The target was a phosphoglycerate mutase family protein from the Azotobacter group.

Target sequence: MKKLFLIRHAKSPKEGAAFSDRDRPLAERGRRDLEKMGRRLAKRSIKPDLILSSPALRTLATAEGIARLLDYSLKDIETDDRLYACQADELLDIIRTQDDKLKSVLLVGHNPQLAELARRLSGKIGRLPTCSVVEFKFDAESWSSVGEFKPAKVKLDRPK

Starting minibinder: SFITYLQIFLRLLEKAKKAPPKDREELKEYMRWLLEMMKIFSDDSPRRARINQIAQELFKGLQ

Co-folded model of the target and the binder:
Amino acid sequence: MKKLFLIRHAKSPKEGAAFSDRDRPLAERGRRDLEKMGRRLAKRSIKPDLILSSPALRTLATAEGIARLLDYSLKDIETDDRLYACQADELLDIIRTQDDKLKSVLLVGHNPQLAELARRLSGKIGRLPTCSVVEFKFDAESWSSVGEFKPAKVKLDRPK
Amino acid sequence: SFITYLQIFLRLLEKAKKAPPKDREELKEYMRWLLEMMKIFSDDSPRRARINQIAQELFKGLQ
Repeated sequence: MKKLFLIRHAKSPKEGAAFSDRDRPLAERGRRDLEKMGRRLAKRSIKPDLILSSPALRTLATAEGIARLLDYSLKDIETDDRLYACQADELLDIIRTQDDKLKSVLLVGHNPQLAELARRLSGKIGRLPTCSVVEFKFDAESWSSVGEFKPAKVKLDRPK
Repeated sequence: SFITYLQIFLRLLEKAKKAPPKDREELKEYMRWLLEMMKIFSDDSPRRARINQIAQELFKGLQ
């Protein structure tokens, strides 16, 4: 059994402020949504074996906020540069190459590739608003088989 | 990673030097957070500890 959590970063101000795209921070509403969604994950006793993030400030800040609320060591958050601008195919490849000792992976990334991957894996999810959490359970022994068959469970949660 | 946080810190430092006071204070809040993240990702590396010291001094020199 493999568990995958796909998280779109929390709300960020539009580019055109003092920040380039890569360095855009979280908006205040984004920080509030992040606390809400992180507390929901904590209430469900979610304990990822790996938190993986794009290197953008907004994804790192989202990953850190979740990690704190899940009592996940901040030192153990990993980044992958490809997550910043990859397409859905490469995003899937990153997931499929994860260490099979990992049972649960939480990935913080960007649209449109994150929403596209969620749609491909679920067959139904069309939109991922900021701070959305999609949970997949795969009846798989290896990450390399993710995307070859339907997940055993799909759950979408949003901040509302 | 340490390098990712350092790169963001340096870019924000350059922007803060040129920013109006209101924007500068917001940038400094994020730079303070970046300094804490860089400290966390320093591990036992003397080189990273030295870079952290330099980054702290640059931050303190910002008005």

Every structure and outcome here was computed, and no affinity was measured.

## Step 1: W33V

With W33V, the binder was predicted to bind worse. Trp33, in its second helix, had lain against the target's Leu57, Leu60, Ala61 and Glu64. The valine variant could not be placed reliably, so its contacts were unknown, but so small a side chain probably could not cover that largely nonpolar patch. The starting sequence remained the working design.

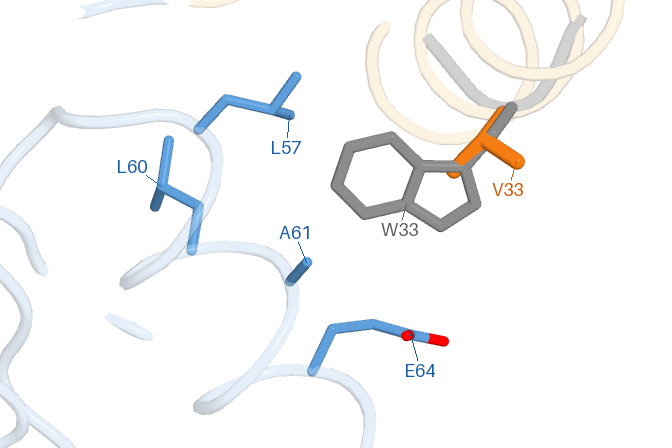
W33V is overlaid on the earlier pose, with the old side chain in gray, the new one in orange, and target Leu57, Leu60, Ala61 and Glu64 in blue. Each close-up shows one of several predicted models, with close polar atoms joined by dashes; a bond that most other predictions lack is treated as absent in the text.

## Step 2: T4M

The predicted effect of T4M, in the first helix, was neutral. Threonine had touched target Pro55, whereas methionine met Leu57 and Leu60, and the binder shifted. Its Tyr5 traded target Leu60 for Leu57 and a hydrogen bond to Glu64, while its Arg11 and Tyr30 lost some contact. Gains and losses may have cancelled, and Thr4 stayed.

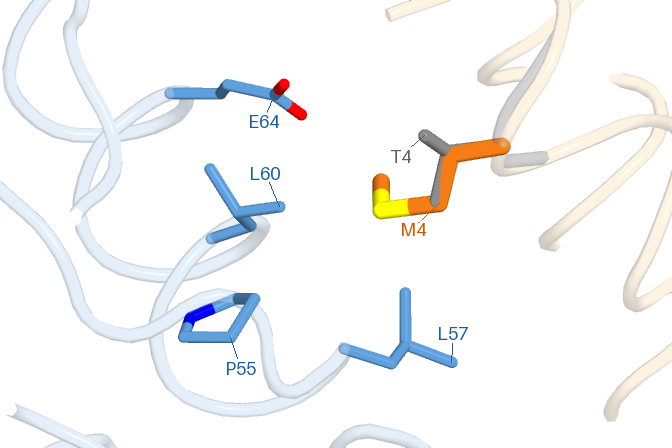
T4M is shown near target Pro55, Leu57, Leu60 and Glu64, with the old binder overlaid on the new pose.

## Step 3: Y30V

Y30V made a far better predicted binder. In the second helix, Tyr30 had rested on target Pro25 and hydrogen-bonded to Arg31 and the backbone of Leu26. Valine gave up those bonds, kept Pro25 and added Phe19, while binder Ile8 replaced Arg11 in packing against target Asp23. A compact nonpolar group apparently suited the rings of this loop better than a long one with a polar tip. Val30 entered the working design.

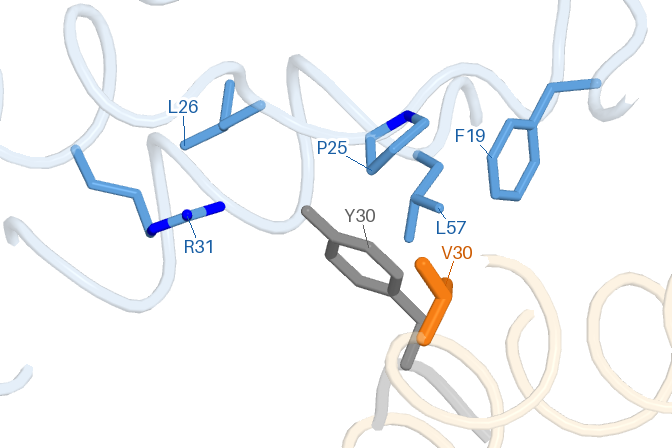
Y30V is shown with target Phe19, Pro25, Leu26, Arg31 and Leu57.

## Step 4: E26A

E26A left the modelled interface about as good as before. Glutamate and alanine both touched target Phe19 from the second helix, which suggested that the contact did not depend on the acidic group. The swap was not kept.

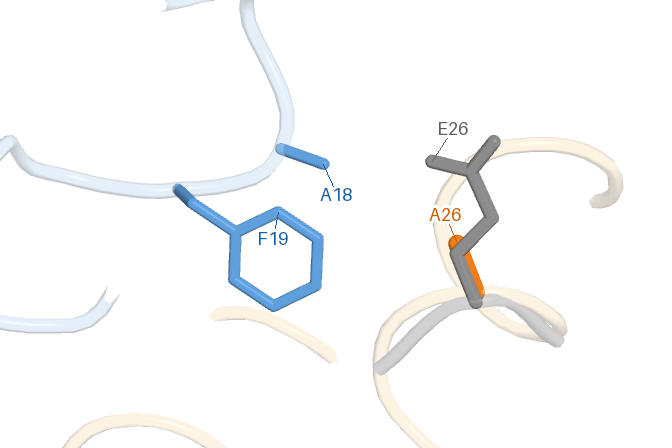
E26A appears beside target Ala18 and Phe19.

## Step 5: Y5N

Y5N had a strongly negative predicted effect. The tyrosine, in the first helix, had leaned on target Leu60, and asparagine instead hydrogen-bonded to Glu64. Binder Thr4 picked up Leu60, but Ile8 and Trp33 lost their packing against target Asp23 and Glu64, respectively. The new hydrogen bond seemed a poor trade for a broad aromatic surface, and Tyr5 was retained.

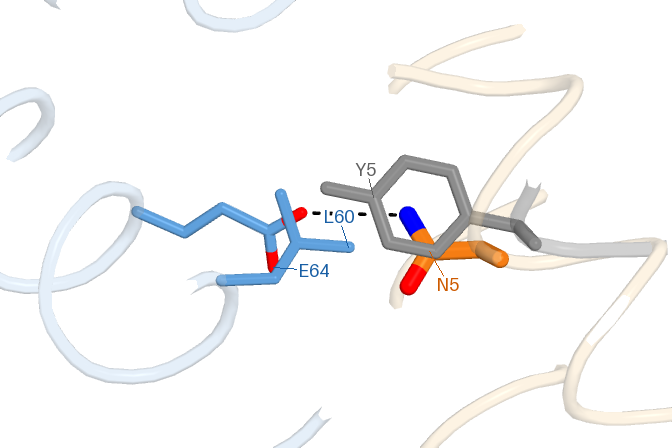
Y5N is drawn with target Leu60 and Glu64.

## Step 6: I8L

With I8L, the modelled interface deteriorated sharply. Isoleucine had spanned target Asp23 and Leu57 from the first helix, but leucine reached only Asp23. Binder Thr4, Tyr5 and Met37 also lost their respective contacts with target Pro55, Leu60 and Glu64, although Tyr5 gained a hydrogen bond to Glu64. Because the two side chains are isomers, shape was the likely cause. The working design kept Ile8.

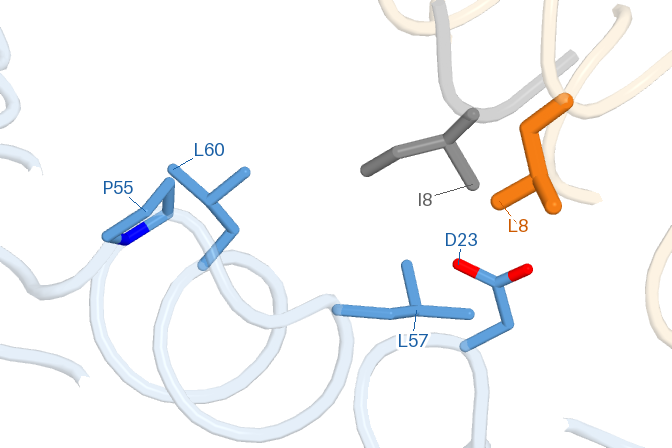
I8L is shown among target Asp23, Pro55, Leu57 and Leu60.

## Step 7: V30L

V30L gave a poorer predicted binder. Leucine kept target Phe19 and Pro25 and added Leu57, and binder Trp33 gained a hydrogen bond to target Glu64, but binder Ile8 came away from target Asp23. Touching more of the target did not help. Taken with the tyrosine result, this suggested a site best filled by something small, and Val30 stayed.

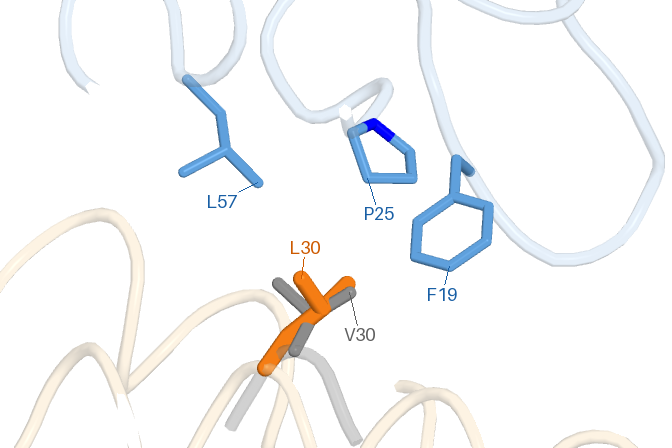
V30L appears with target Phe19, Pro25 and Leu57.

## Step 8: L27R

The L27R variant was predicted to bind far worse. Leu27, in the second helix, had sat against target Phe19, and with arginine no dependable binding arrangement emerged. A long, charged side chain plausibly disrupted the nonpolar cluster around that ring. The swap was dropped.

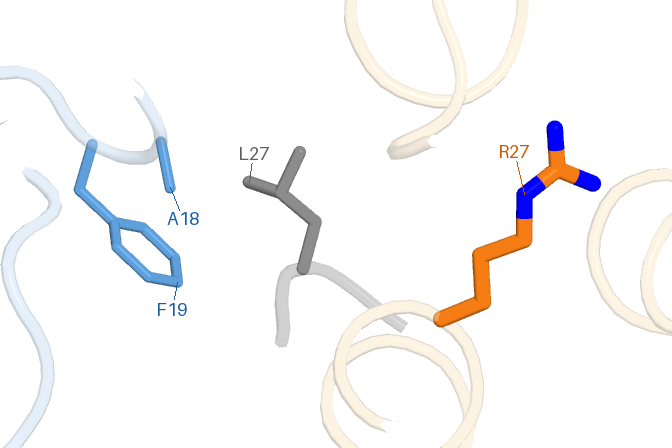
L27R is overlaid on the earlier pose beside target Ala18 and Phe19.

## Step 9: D43G

D43G had essentially no predicted effect. Asp43, in the second helix, had touched target Lys75 and formed a salt bridge with it, whereas glycine made no consistent contact. That charge pair appeared to contribute little, as is common where water competes for both partners. The working design was unchanged.

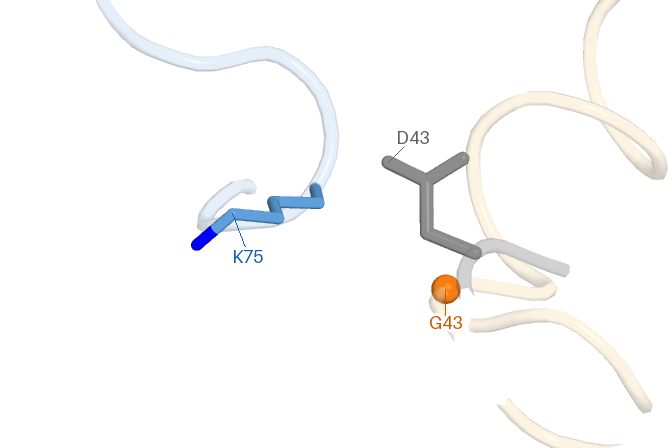
D43G is shown next to target Lys75.

## Step 10: K15Y

K15Y produced a much poorer predicted binder. From the first helix, lysine had only grazed the target loop from Ala17 to Ser20, while tyrosine pressed against Ala18 and Phe19. Binder Ile8 and Leu12 both lost target Asp23, although binder Arg11, Val30 and Trp33 gained packing. The bulky ring may have disturbed how the helix sat against the target, so that the gains did not compensate. Lys15 remained.

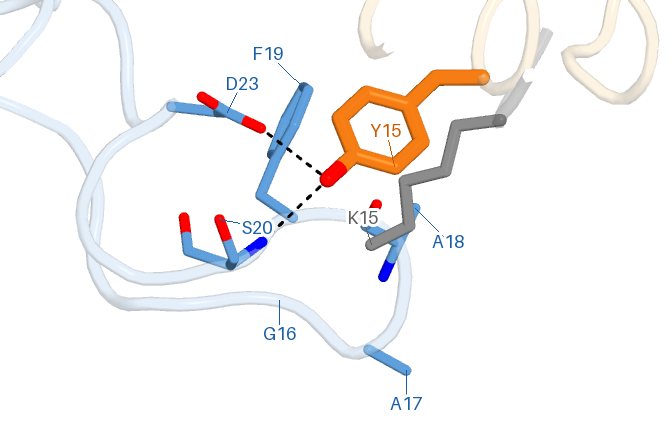
K15Y is drawn with the target stretch from Gly16 to Ser20 and with target Asp23.

## Step 11: L12F

For L12F, the predicted effect was negative. Like leucine, phenylalanine met target Phe19 and Asp23 from the first helix, and it also reached Leu57. However, binder Ile8 lost target Asp23, binder Val30 lost target Phe19, and the binder's own Asp23 lost target Ala18. The larger side chain probably made room for itself at the expense of other contacts, and it was not carried forward.

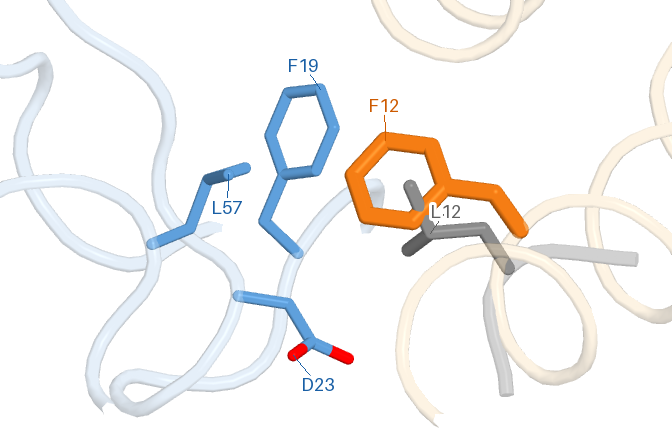
L12F is shown with target Phe19, Asp23 and Leu57.

## Step 12: F41W

The F41W variant was predicted to bind about as well as the working design. Either ring lay against target Lys75 from the second helix, so the extra bulk found no new partner. Binder Asp43 lost its salt bridge to that lysine, again suggesting that the bridge mattered little. Phe41 was left in place.

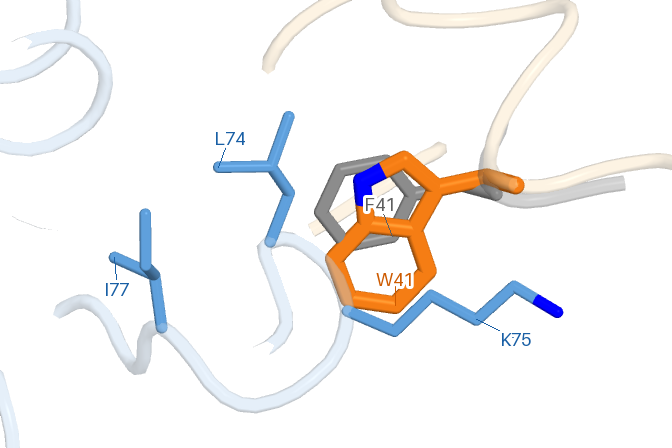
F41W appears near target Leu74, Lys75 and Ile77.

## Step 13: K15L

The modelled interface deteriorated with K15L. Lysine had brushed target Ala17 through Ser20, whereas leucine only skimmed Ala18 and Phe19, and the binder's Asp23 lost target Ala18. Such light contacts explained little, but together with the tyrosine result, the outcome hinted that this position preferred a flexible, charged side chain. The swap was set aside.

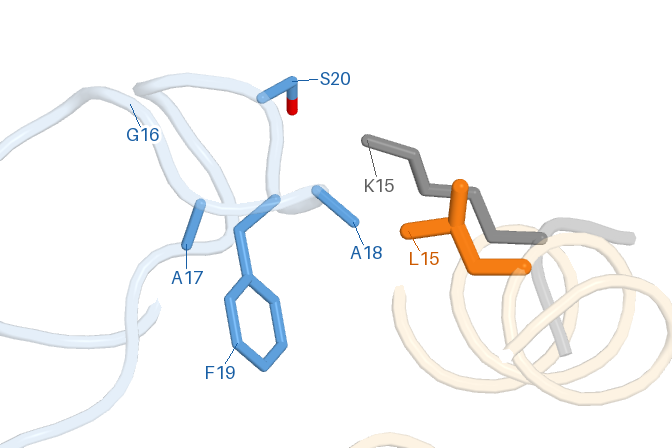
K15L is shown along target Gly16 to Ser20.

## Step 14: R11S

R11S was predicted to make binding far worse. Arg11, in the first helix, had formed a salt bridge with target Asp23, despite the nearby positive charge of target Arg22. The serine variant had no well-defined position on the target. Short and uncharged, serine could not replace that bridge, which may have helped to orient the helix. Arg11 was retained.

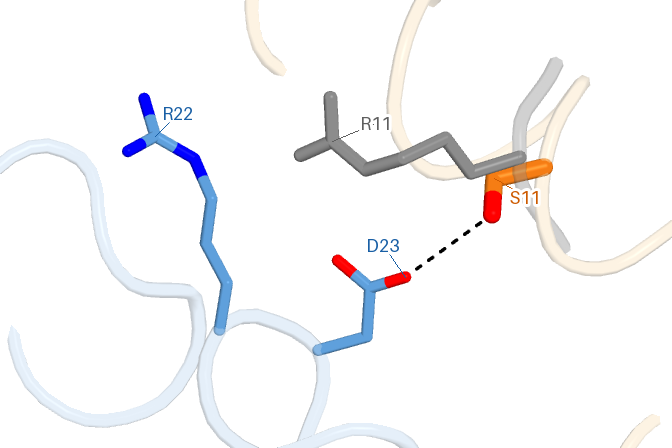
R11S is drawn with target Arg22 and Asp23.

## Step 15: I8H

With I8H, the modelled interface improved. Isoleucine had simply rested against target Asp23 and Leu57. Histidine fitted against Arg22, Ala56 and Leu57, and hydrogen-bonded to Asp23 and the backbone of Pro55. Binder Val30 and Leu34 also reached target Leu57, and binder Trp33 gained a hydrogen bond to target Glu64.

This site mixed polar and nonpolar groups, and a flat ring with hydrogen-bonding nitrogens probably served both in a way that neither isoleucine nor leucine could. His8 joined Val30 in the working design.

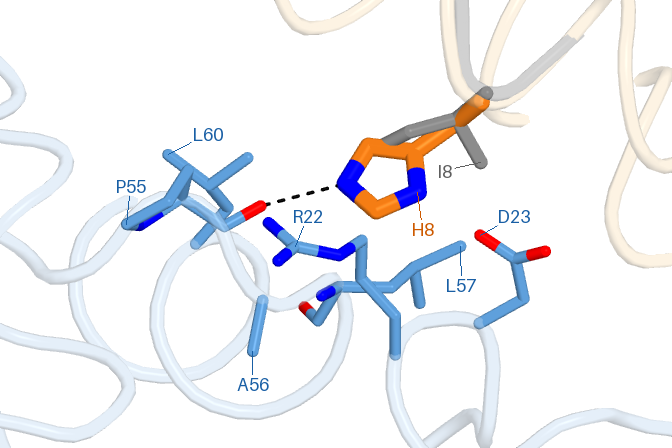
I8H is shown among target Arg22, Asp23, Pro55, Ala56, Leu57 and Leu60.

## Step 16: K15R

K15R made neither a better nor a poorer predicted binder. Where lysine had made only glancing contact, arginine hydrogen-bonded to the backbone of target Ala17 and Ala18 and settled against Ala18 and Phe19. Its tolerance fitted a preference for a long, positive side chain, though the cost of holding it still may have offset the new bonds. Lys15 stayed.

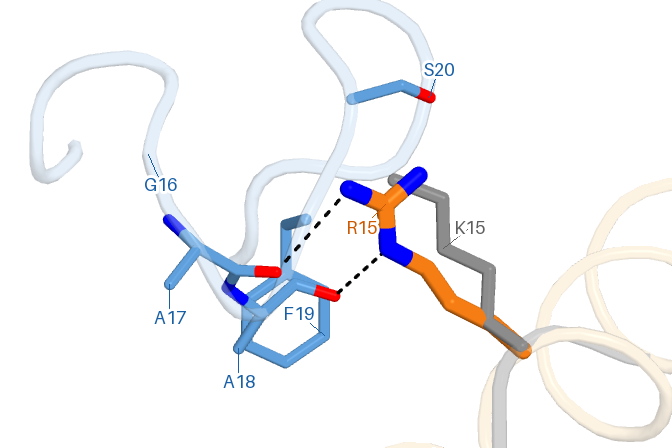
K15R appears alongside target Gly16 to Ser20.

## Step 17: F41L

The predicted effect of F41L was positive. In the working design, Phe41 by now touched target Leu74 as well as Lys75, while leucine touched only Lys75, so the contacts did not explain the gain. Since tryptophan had changed little, a smaller, nonaromatic side chain may simply have fitted more easily. Leu41 was kept.

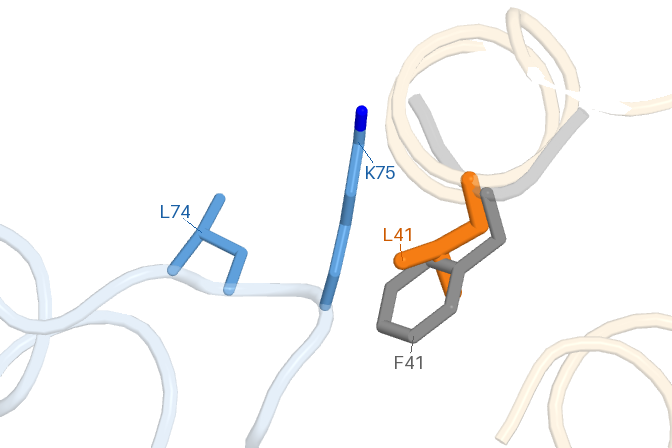
F41L is shown beside target Leu74 and Lys75.

## The design and its target

The best design overall carried I8H/Y30V/F41L. It was predicted to bind far better than the starting sequence, and its interface was modelled with confidence.

Final sequence: SFITYLQHFLRLLEKAKKAPPKDREELKEVMRWLLEMMKILSDDSPRRARINQIAQELFKGLQ

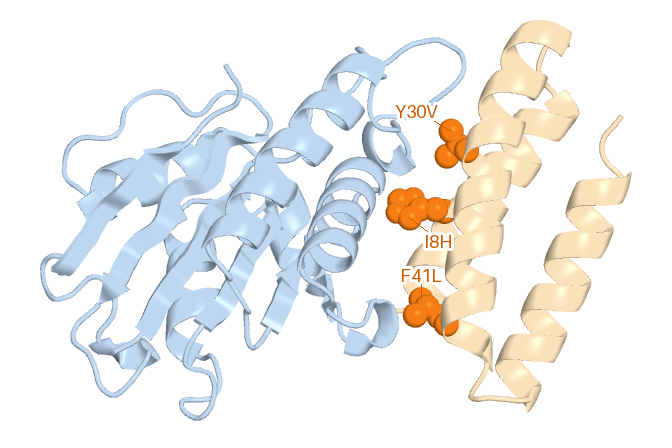
The whole final complex is shown with the target in pale blue, the binder in pale orange, and the I8H/Y30V/F41L side chains as orange spheres.

On the binder's first helix, the predictions favored polar partners for target Asp23: a histidine at position 8 that could both pack and hydrogen-bond, and an arginine at 11 for the salt bridge. Around them, they favored tyrosine at 5 against target Leu60, leucine at 12 against target Phe19 and Asp23, and lysine or arginine at 15 beside the loop.

On the second helix, they favored nonpolar side chains sized to each site. That meant leucine at 27 against target Phe19, a compact valine at 30 among target Phe19, Pro25 and Leu57, a broad tryptophan at 33 across target Leu57, Ala61 and Glu64, and leucine in preference to an aromatic ring at 41, by target Lys75. Binder positions 4, 26 and 43 were indifferent to the one swap tried at each.

The predictions argued against shrinking binder Tyr5, Arg11 or Trp33, adding bulk at 12 or 30, and placing leucine at 8, arginine at 27, or tyrosine or leucine at 15. Extra contacts alone were a poor guide, since several swaps reached more of the target while other binder residues lost their hold, and the modelled interface deteriorated.